Recognition of a phage major tail protein by a minibinder

A site that mixes exposed backbone, nonpolar side chains and charges poses a chemical problem: a partner must cover the greasy surface while satisfying every polar group from which it displaces water. The target here, a TP901-1 family phage major tail protein from Shouchella, or possibly one domain of it, presented such a site to a 68-residue minibinder.

Target sequence: MRSGSDSFLLFQSTSAAIGDPGAVLGFETEMTWGFENEILDEMSKEGRVVGYGDTSESVEFTAYHDTQDPAQNAVMSALENKEQVKVWKVDKQKNANGKHSARFAYAIVESMEMTAASDGFQEYTGSLQVLGNSKKGELDKIPEKILSGLNYSFEEPGEYTGEIGKNHSKGEEPEEPAESQGDLGTEF

Starting binder: GLSIEEDEDGNTIVRLEDDDGEYELKVTNKDGEVAAFNLIDDDDYILLYFKDDFFYVFDSIDELKEFL

The predicted pose of the binder on its target:
């Protein structure tokens, strides 16, 4: 019923002070929060004994490349500096209480990989290991700006075609001609 | 727990009710939005303040008040 786009991630460095920002992961295409139990299985003189061990949790995400995305940068920085991050998984739709179900955990970054897709867009895949176990909670609201940004498709009409910038540079006579010859278009 | 409401003027009212009493913060700044994250199995909470493309985290109403 739910797709991988039904939730989103928030990241903040554990070294953040009051007033240091966290970031919403932009352009997420896929996310998995996994749970796995260790199974203890021993033989005794009285027979096989099977029981639950610890539960481990992991978070994996894929998002389109954005060199200006603070969330991707925060995760990469934590990987490079071997620091922990705070991570929230938040459902976009409200639950029966009128709030957004969410999970919160501290995690360490196992890997970050950049992959070029066949359609020419680059994606990042991050893998995190949760410290201990996550806690469930509810977020009372998500700002509309964030929700609308998360729900845009890549093909949103017009305003992302770049035509506005091209209008401004139309003088669109390509500046790339270098000034080698001179002359022309810069009579202004 | 924490609750977030909006008054008739569009201001955000942050309320906390616990065993020690009731606490309220009125936020008249409209540059960002305050949200409450309440843990389901605990009496704990986290305050989030969303502004622009970022968010900020506070463990108490007093911390949020000092930031604003």
């Amino acid at each position: 019923m739910r797709s991988g786009s039904d939730s989103f991630l928030l990241f903040q460095s554990t070294s953040a002070a009051i007033g240091d920002p966290g970031a919403v992961l932009g352009f997420e295409t896929e996310m998995t929060w996994g749970f796995e139990n260790e199974i203890l299985d021993e033989m005794s003189k009285e027979g096989r004994v099977v029981g639950y061990g610890d539960t481990s949790e992991s978070v994996e995400f894929t998002a389109y490349h954005d060199t200006q995305d603070p969330a991707q940068n925060a995760v990469m920085s934590a990987l490079e500096n071997k620091e922990q991050v705070k991570v929230w998984k938040v459902d976009k739709q409200k639950n029966a209480n009128g709030k957004h179900s969410a999970r919160f955990a501290y995690a360490i970054v196992e890997s970050m990989e950049m992959t070029a897709a066949s359609d020419g867009f680059q994606e990042y895949t991050g893998s995190l290991q949760v410290l201990g176990n996550s806690k469930k909670g509810e977020l009372d609201k998500i700002p509309e700006k964030i929700l609308s940004g998360l729900n845009y498709s890549f093909e949103e009409p017009g305003e992302y075609t770049g035509e506005i910038g091209k209008n401004h540079s139309k003088g669109e006579e390509p500046e790339e001609p270098a000034e080698s010859q001179g002359d022309l278009g810069t009579e202004f | 727990g924490l609750s977030i409401e909006e008054d008739e003027d569009g201001n955000t009212i942050v309320r906390l009710e616990d065993d020690d009493g009731e606490y309220e913060l009125k936020v008249t700044n409209k540059d960002g939005e305050v949200a409450a994250f309440n843990l389901i199995d605990d009496d704990d909470y986290i305050l989030l303040y969303f502004k622009d493309d970022f968010f900020y985290v506070f463990d108490s109403i007093d911390e949020l008040k000092e930031f604003l």

All structures and binding effects described here were computed, and none was measured. The starting binder paired its fourth strand with the target's backbone from Lys136 to Lys141, while its fifth and sixth strands covered the surface around the target's Trp88. Each mutant was made from, and compared with, the best design so far, called the incumbent.

1. Following A36W/F37D/L48M/F54Y, the binder was predicted to bind far more weakly, and no reliable complex emerged. Its Phe37 had rested among the target's Trp88, Ala102, Phe104 and Leu139. Burying a carboxylate there would plausibly be costly, though any of the swaps could have contributed.

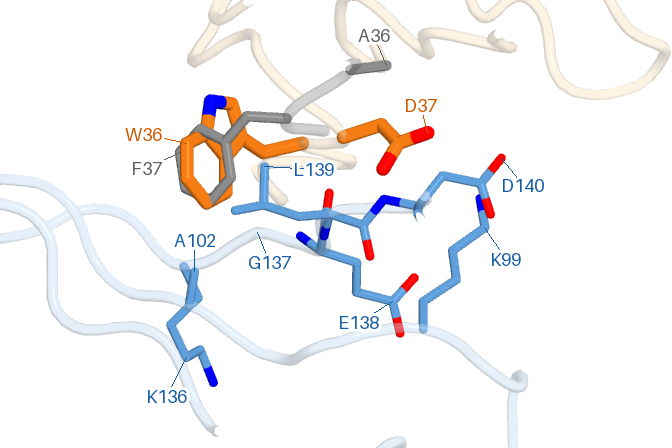
F37D and A36W near the target's Ala102, Leu139 and Asp140, with old side chains gray, new ones orange and target residues blue. Only one of the repeated predictions is pictured each time, with dashes for its possible hydrogen bonds; a bond that most other predictions lack is treated as absent in the text.

2. The binder with V57P was expected to bind more avidly than the incumbent. Proline, in the sixth strand, packed against the target's Gln12 and Trp88 just as valine had, so the contacts did not explain the gain. Its ring may have held the backbone in a suitable shape. The swap was carried forward.

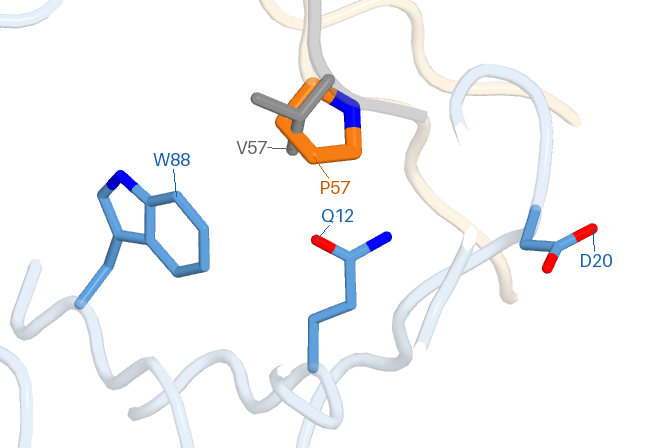
V57P beside the target's Gln12, Asp20 and Trp88.

3. Next came E17L/E33I/N38K/E63Q, which tended to worsen predicted binding. The binder's Ile33 could only rest against the target's Lys141, where glutamate had formed a salt bridge. Its Lys38 kept a backbone hydrogen bond to the target's Glu138 but brought positive charge near the target's Lys99. The binder's Asp42 also lost its salt bridge to the target's Lys135. Poorer charge matching was a likely cause, though no swap was isolated.

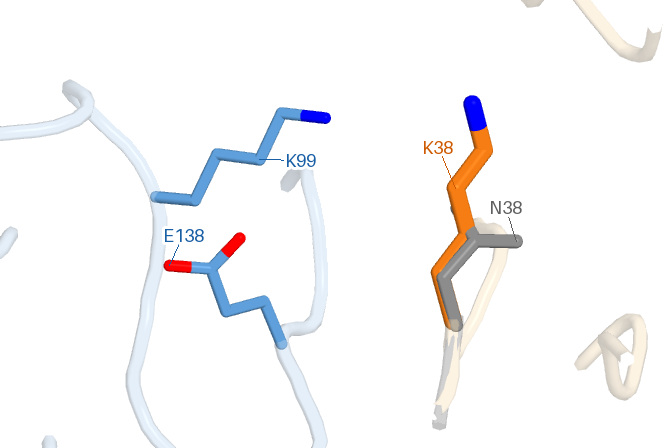
N38K near the target's Lys99 and Glu138.

4. After D59Y, the computed affinity was higher. The aspartate, in a binder loop, had made no lasting contact. Tyrosine packed on the target's Ile18 and hydrogen-bonded to its Lys86, apparently finding a use for both ring and hydroxyl. The binder's Leu48 also settled against the target's Trp88 and Leu139. This mutant became the incumbent.

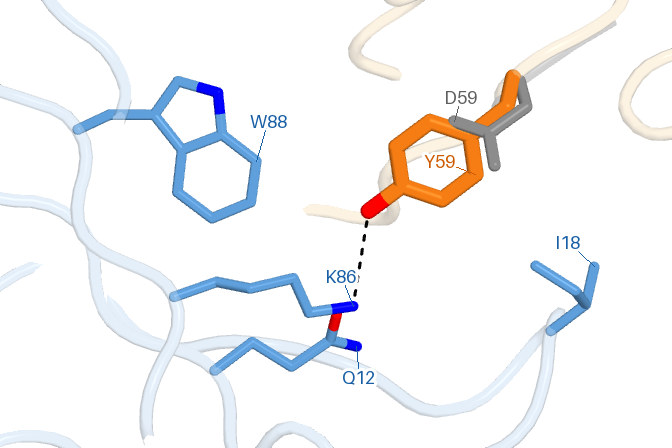
D59Y among the target's Gln12, Ile18, Lys86 and Trp88.

5. With A36V, predicted binding weakened. Valine kept the fourth strand's backbone pairing with the target's Asp140 but lost a further hydrogen bond to that residue, and the binder's Phe37 slipped off the target's Leu139. The branched side chain perhaps crowded this close junction.

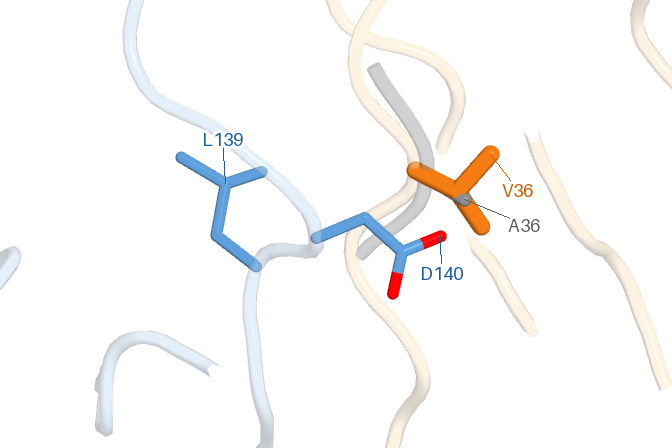
A36V beside the target's Leu139 and Asp140.

6. Following F37L/D52E/Y56D/F58K, binding was predicted to be far weaker, with no trustworthy pose. The binder's Tyr56 had covered the target's loop from Gly19 to Pro21, and its Phe58 had lain on the target's Ile18. Replacing both rings with charges may have stripped that cover and set an aspartate against the target's Asp20. The part played by F37L or D52E could not be separated.

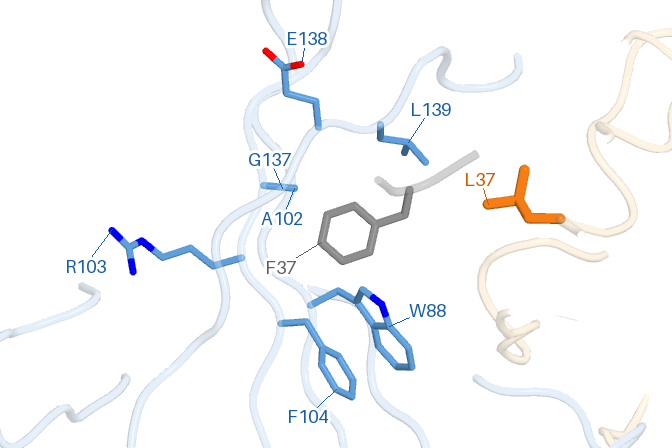
F37L laid onto the earlier design's pose, near the target's Trp88, Ala102, Phe104 and Leu139.

7. The binder with I4L was expected to bind about as avidly as the incumbent. Either isomer, in the first strand, only grazed the target's Asp140, so branching probably mattered little at this margin. Isoleucine stayed.

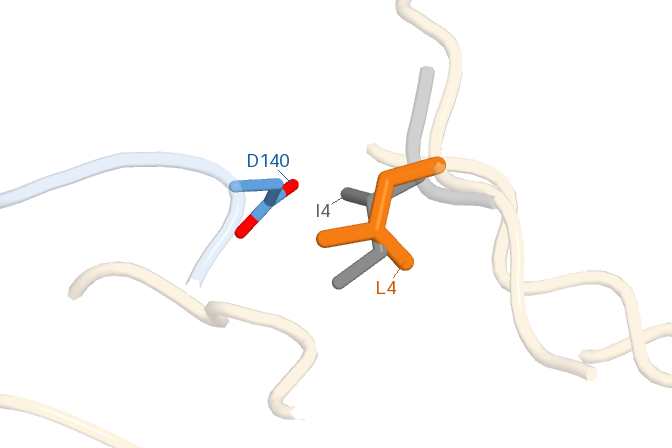
I4L near the target's Asp140.

8. The single swap F37Y tended to worsen computed binding. Tyrosine gained hydrogen bonds to the target's backbone at Phe104, Lys135 and Gly137 and kept most of the old packing, but lost touch with the target's Trp88. The new bonds may not have repaid the cost of removing water from the hydroxyl and fitting it in.

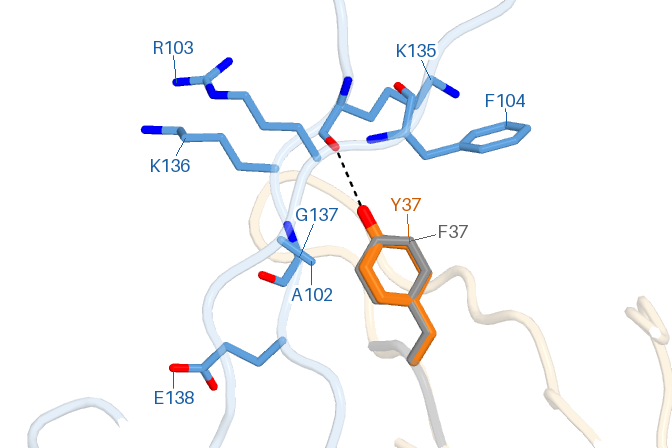
F37Y among the target's Ala102, Phe104, Lys135 and Gly137.

9. After I4N/F50L/E63F/F67D, the predicted affinity was far lower, and the binder could not be placed with confidence. Its Phe50 had packed on the target's Pro143 and Ile146, and its helical Glu63 and Phe67 on the target's Ile18 and Gly19. Lost aromatic surface or a disturbed helix might have been responsible.

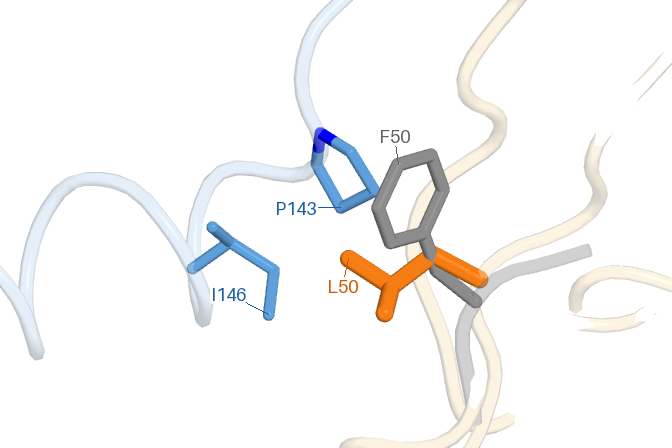
F50L laid onto the earlier design's pose, beside the target's Pro143 and Ile146.

10. With F55A, modelled binding weakened greatly. This sixth-strand phenylalanine had touched the target's Leu10, Phe11, Gly22, Ala23 and Trp88. Alanine kept only the Leu10 contact and the backbone hydrogen bond to Gly22. The binder's Leu48 and Tyr59 also lost packing, suggesting that the ring both filled a hollow and seated the surrounding interface.

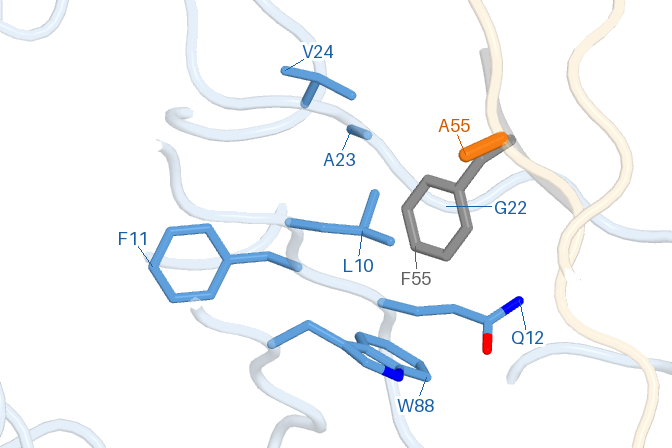
F55A among the target's Leu10, Phe11, Gly22, Ala23 and Trp88.

11. Following F50H, the binder was predicted to bind far more weakly. Histidine, in the fifth strand, still touched the target's Pro143 and Ile146 and also reached its Lys145, but the binder's Glu33 lost its salt bridge and its Leu48 and Tyr59 lost packing. A polar ring was probably a poor cover for this nonpolar patch.

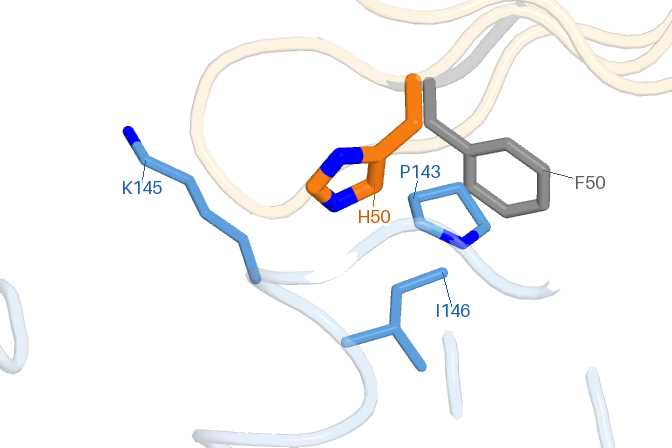
F50H beside the target's Pro143, Lys145 and Ile146.

12. The binder with N38K/I40K/D53N/P57V was expected to bind far less avidly than the incumbent. The new lysines kept their backbone hydrogen bonds but lay near the target's Lys99 and Lys136, and the binder's Asp42 lost its salt bridge. Repulsion probably compounded the removal of the favorable Pro57 from the binder.

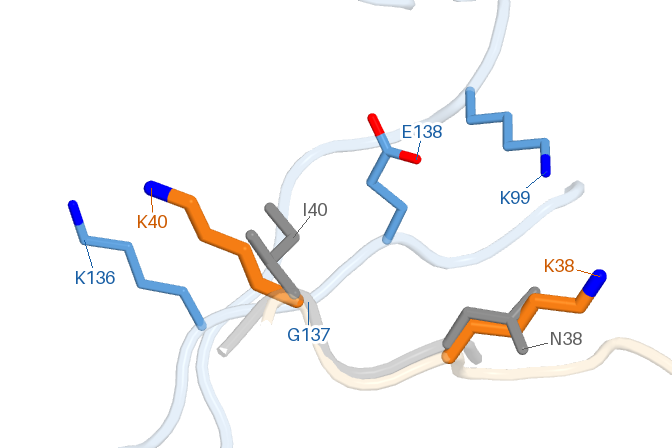
I40K and N38K near the target's Lys99, Lys136 and Glu138.

13. Next came F50Y, which tended to worsen predicted binding severely. Tyrosine packed on the target's Lys145 and Ile146 but left its Pro143, and the salt bridge from the binder's Glu33 again broke. Together with the histidine result, this suggested that the patch preferred a ring without polar atoms.

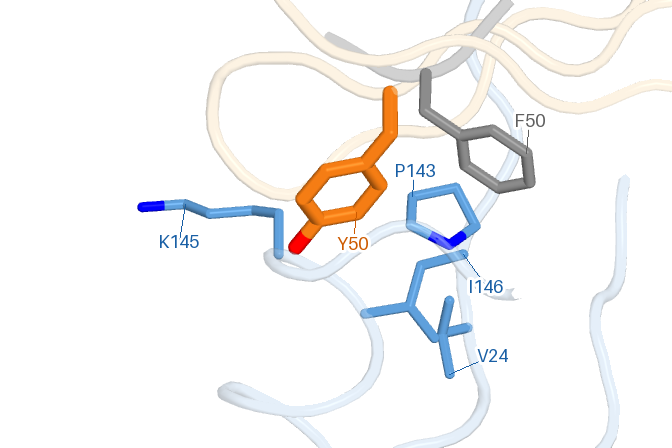
F50Y near the target's Pro143, Lys145 and Ile146.

14. After A36S/L48F/F54K/P57V, the computed affinity was far lower. The binder's Ser36 added a hydrogen bond to the target's Asp140, and its Phe48 reached the target's Leu10. However, its Lys54 lacked phenylalanine's contact with the target's Pro70, its Pro57 was gone, and its Asp42 lost the salt bridge. These losses presumably outweighed the added contacts, though the blame could not be apportioned.

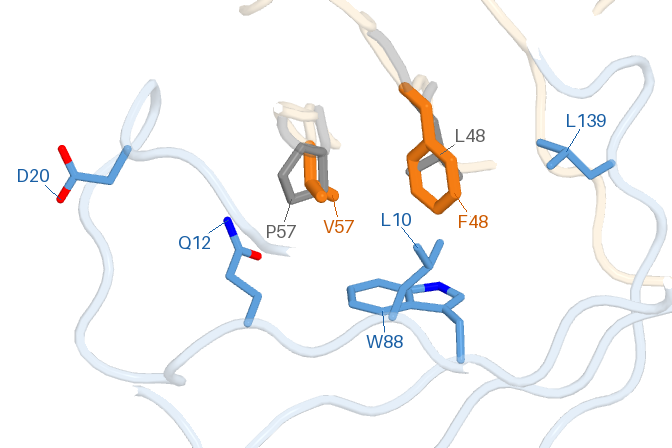
L48F and P57V near the target's Leu10, Gln12, Trp88 and Leu139.

15. With E33N, predicted binding weakened. Asparagine still packed on the target's Pro143 but, being shorter and neutral, could not replace the salt bridge to the target's Lys141. This single swap supported the inference that the ion pair was useful.

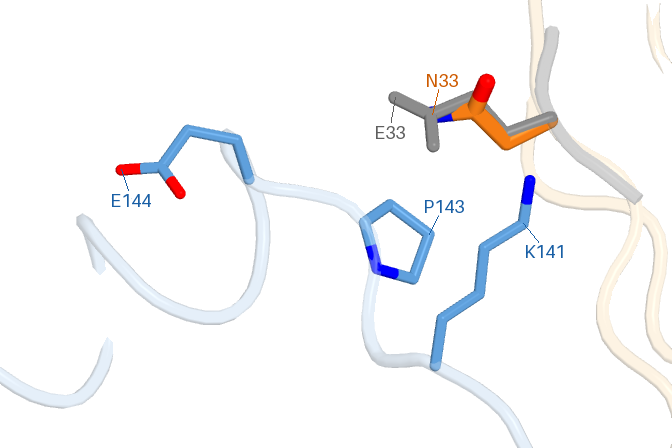
E33N beside the target's Lys141, Pro143 and Glu144.

16. Following L39I/I40Y/Y56F/E63Y, the binder was predicted to bind far more weakly, and its position was uncertain. Its Ile40 had closed the strand pairing, with a backbone hydrogen bond to the target's Lys136 and packing on Lys136 and Gly137. A bulky ring may have fitted badly there, but without a dependable structure the cause remained open.

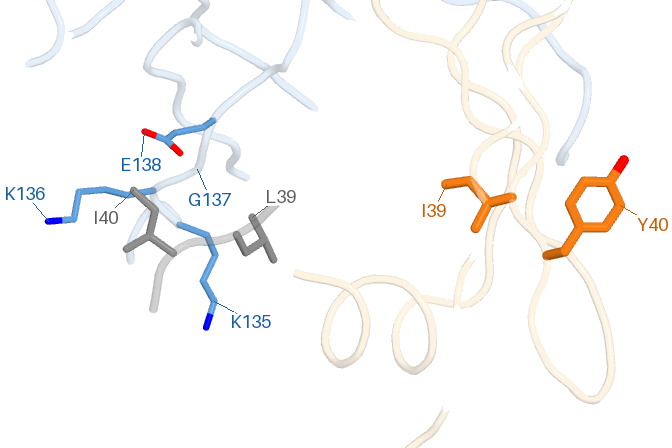
I40Y and L39I laid onto the earlier design's pose, along the target's Lys135 to Glu138.

17. The binder with G1S/F37L/L39F/D53N was expected to bind more avidly than the incumbent. Its Leu37 kept contact with the target's Gly137, Glu138 and Leu139 but gave up Trp88, Ala102 and Phe104. Its Phe39 packed on the target's Phe104 and Lys135, where leucine had merely brushed the neighboring strand, and its Asp44 gained a salt bridge to that lysine. The binder's Ser1 made no lasting contact and its Asn53 only faint ones. The smaller residue at 37 may have made room for the ring at 39, although neither swap was tested alone. All four were kept.

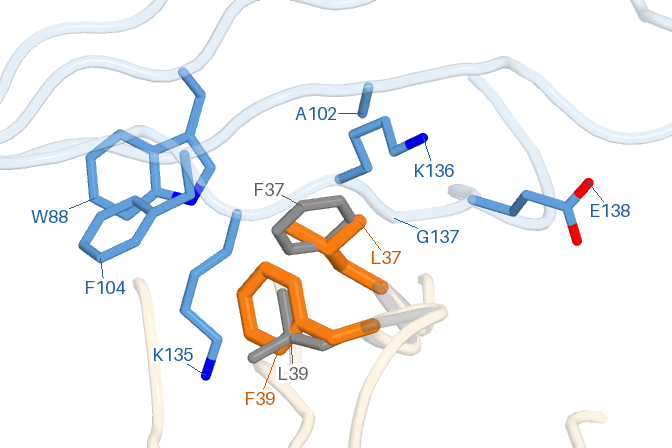
F37L and L39F near the target's Trp88, Phe104 and Lys135, with the old binder laid onto the new pose.

This last mutant was the best overall. It carried G1S/F37L/L39F/D53N/V57P/D59Y and was predicted to bind far more strongly than the starting design, through a confidently modelled interface.

Final binder: SLSIEEDEDGNTIVRLEDDDGEYELKVTNKDGEVAALNFIDDDDYILLYFKDNFFYPFYSIDELKEFL

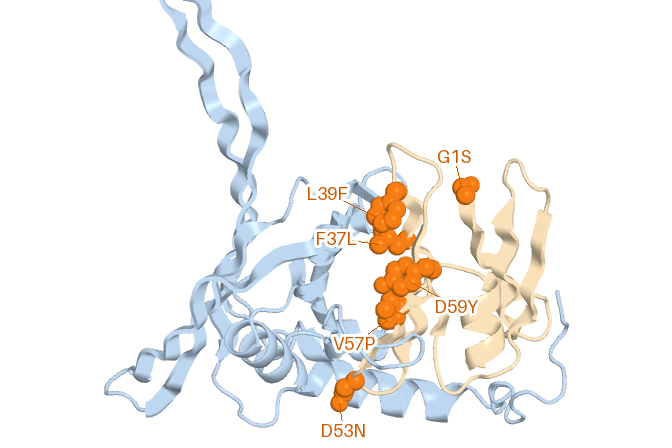
The whole final complex, with the target pale blue, the binder pale orange and side chains that differ from the start as orange spheres.

The predictions favored a binder that paired its backbone with the target's Lys136 to Lys141, keeping alanine at position 36 and nonpolar side chains at 37 and 39, best as leucine and phenylalanine together. They strongly favored phenylalanine at binder position 55, beside the target's Leu10 and Trp88, and at 50, over the target's Pro143 and Ile146. Proline suited binder position 57, and tyrosine at 59 linked the target's Ile18 and Lys86. Acidic residues at binder positions 33, 42 and 44 complemented the target's Lys141 and Lys135.

The predictions disfavored trimming the binder's Phe55, polar rings at 37 or 50, valine at 36 and loss of the charge at 33. Less certainly, because these swaps came only in groups, they disfavored lysines at 38 and 40 and charges in place of the binder's aromatic rings at 37, 54, 56 and 58.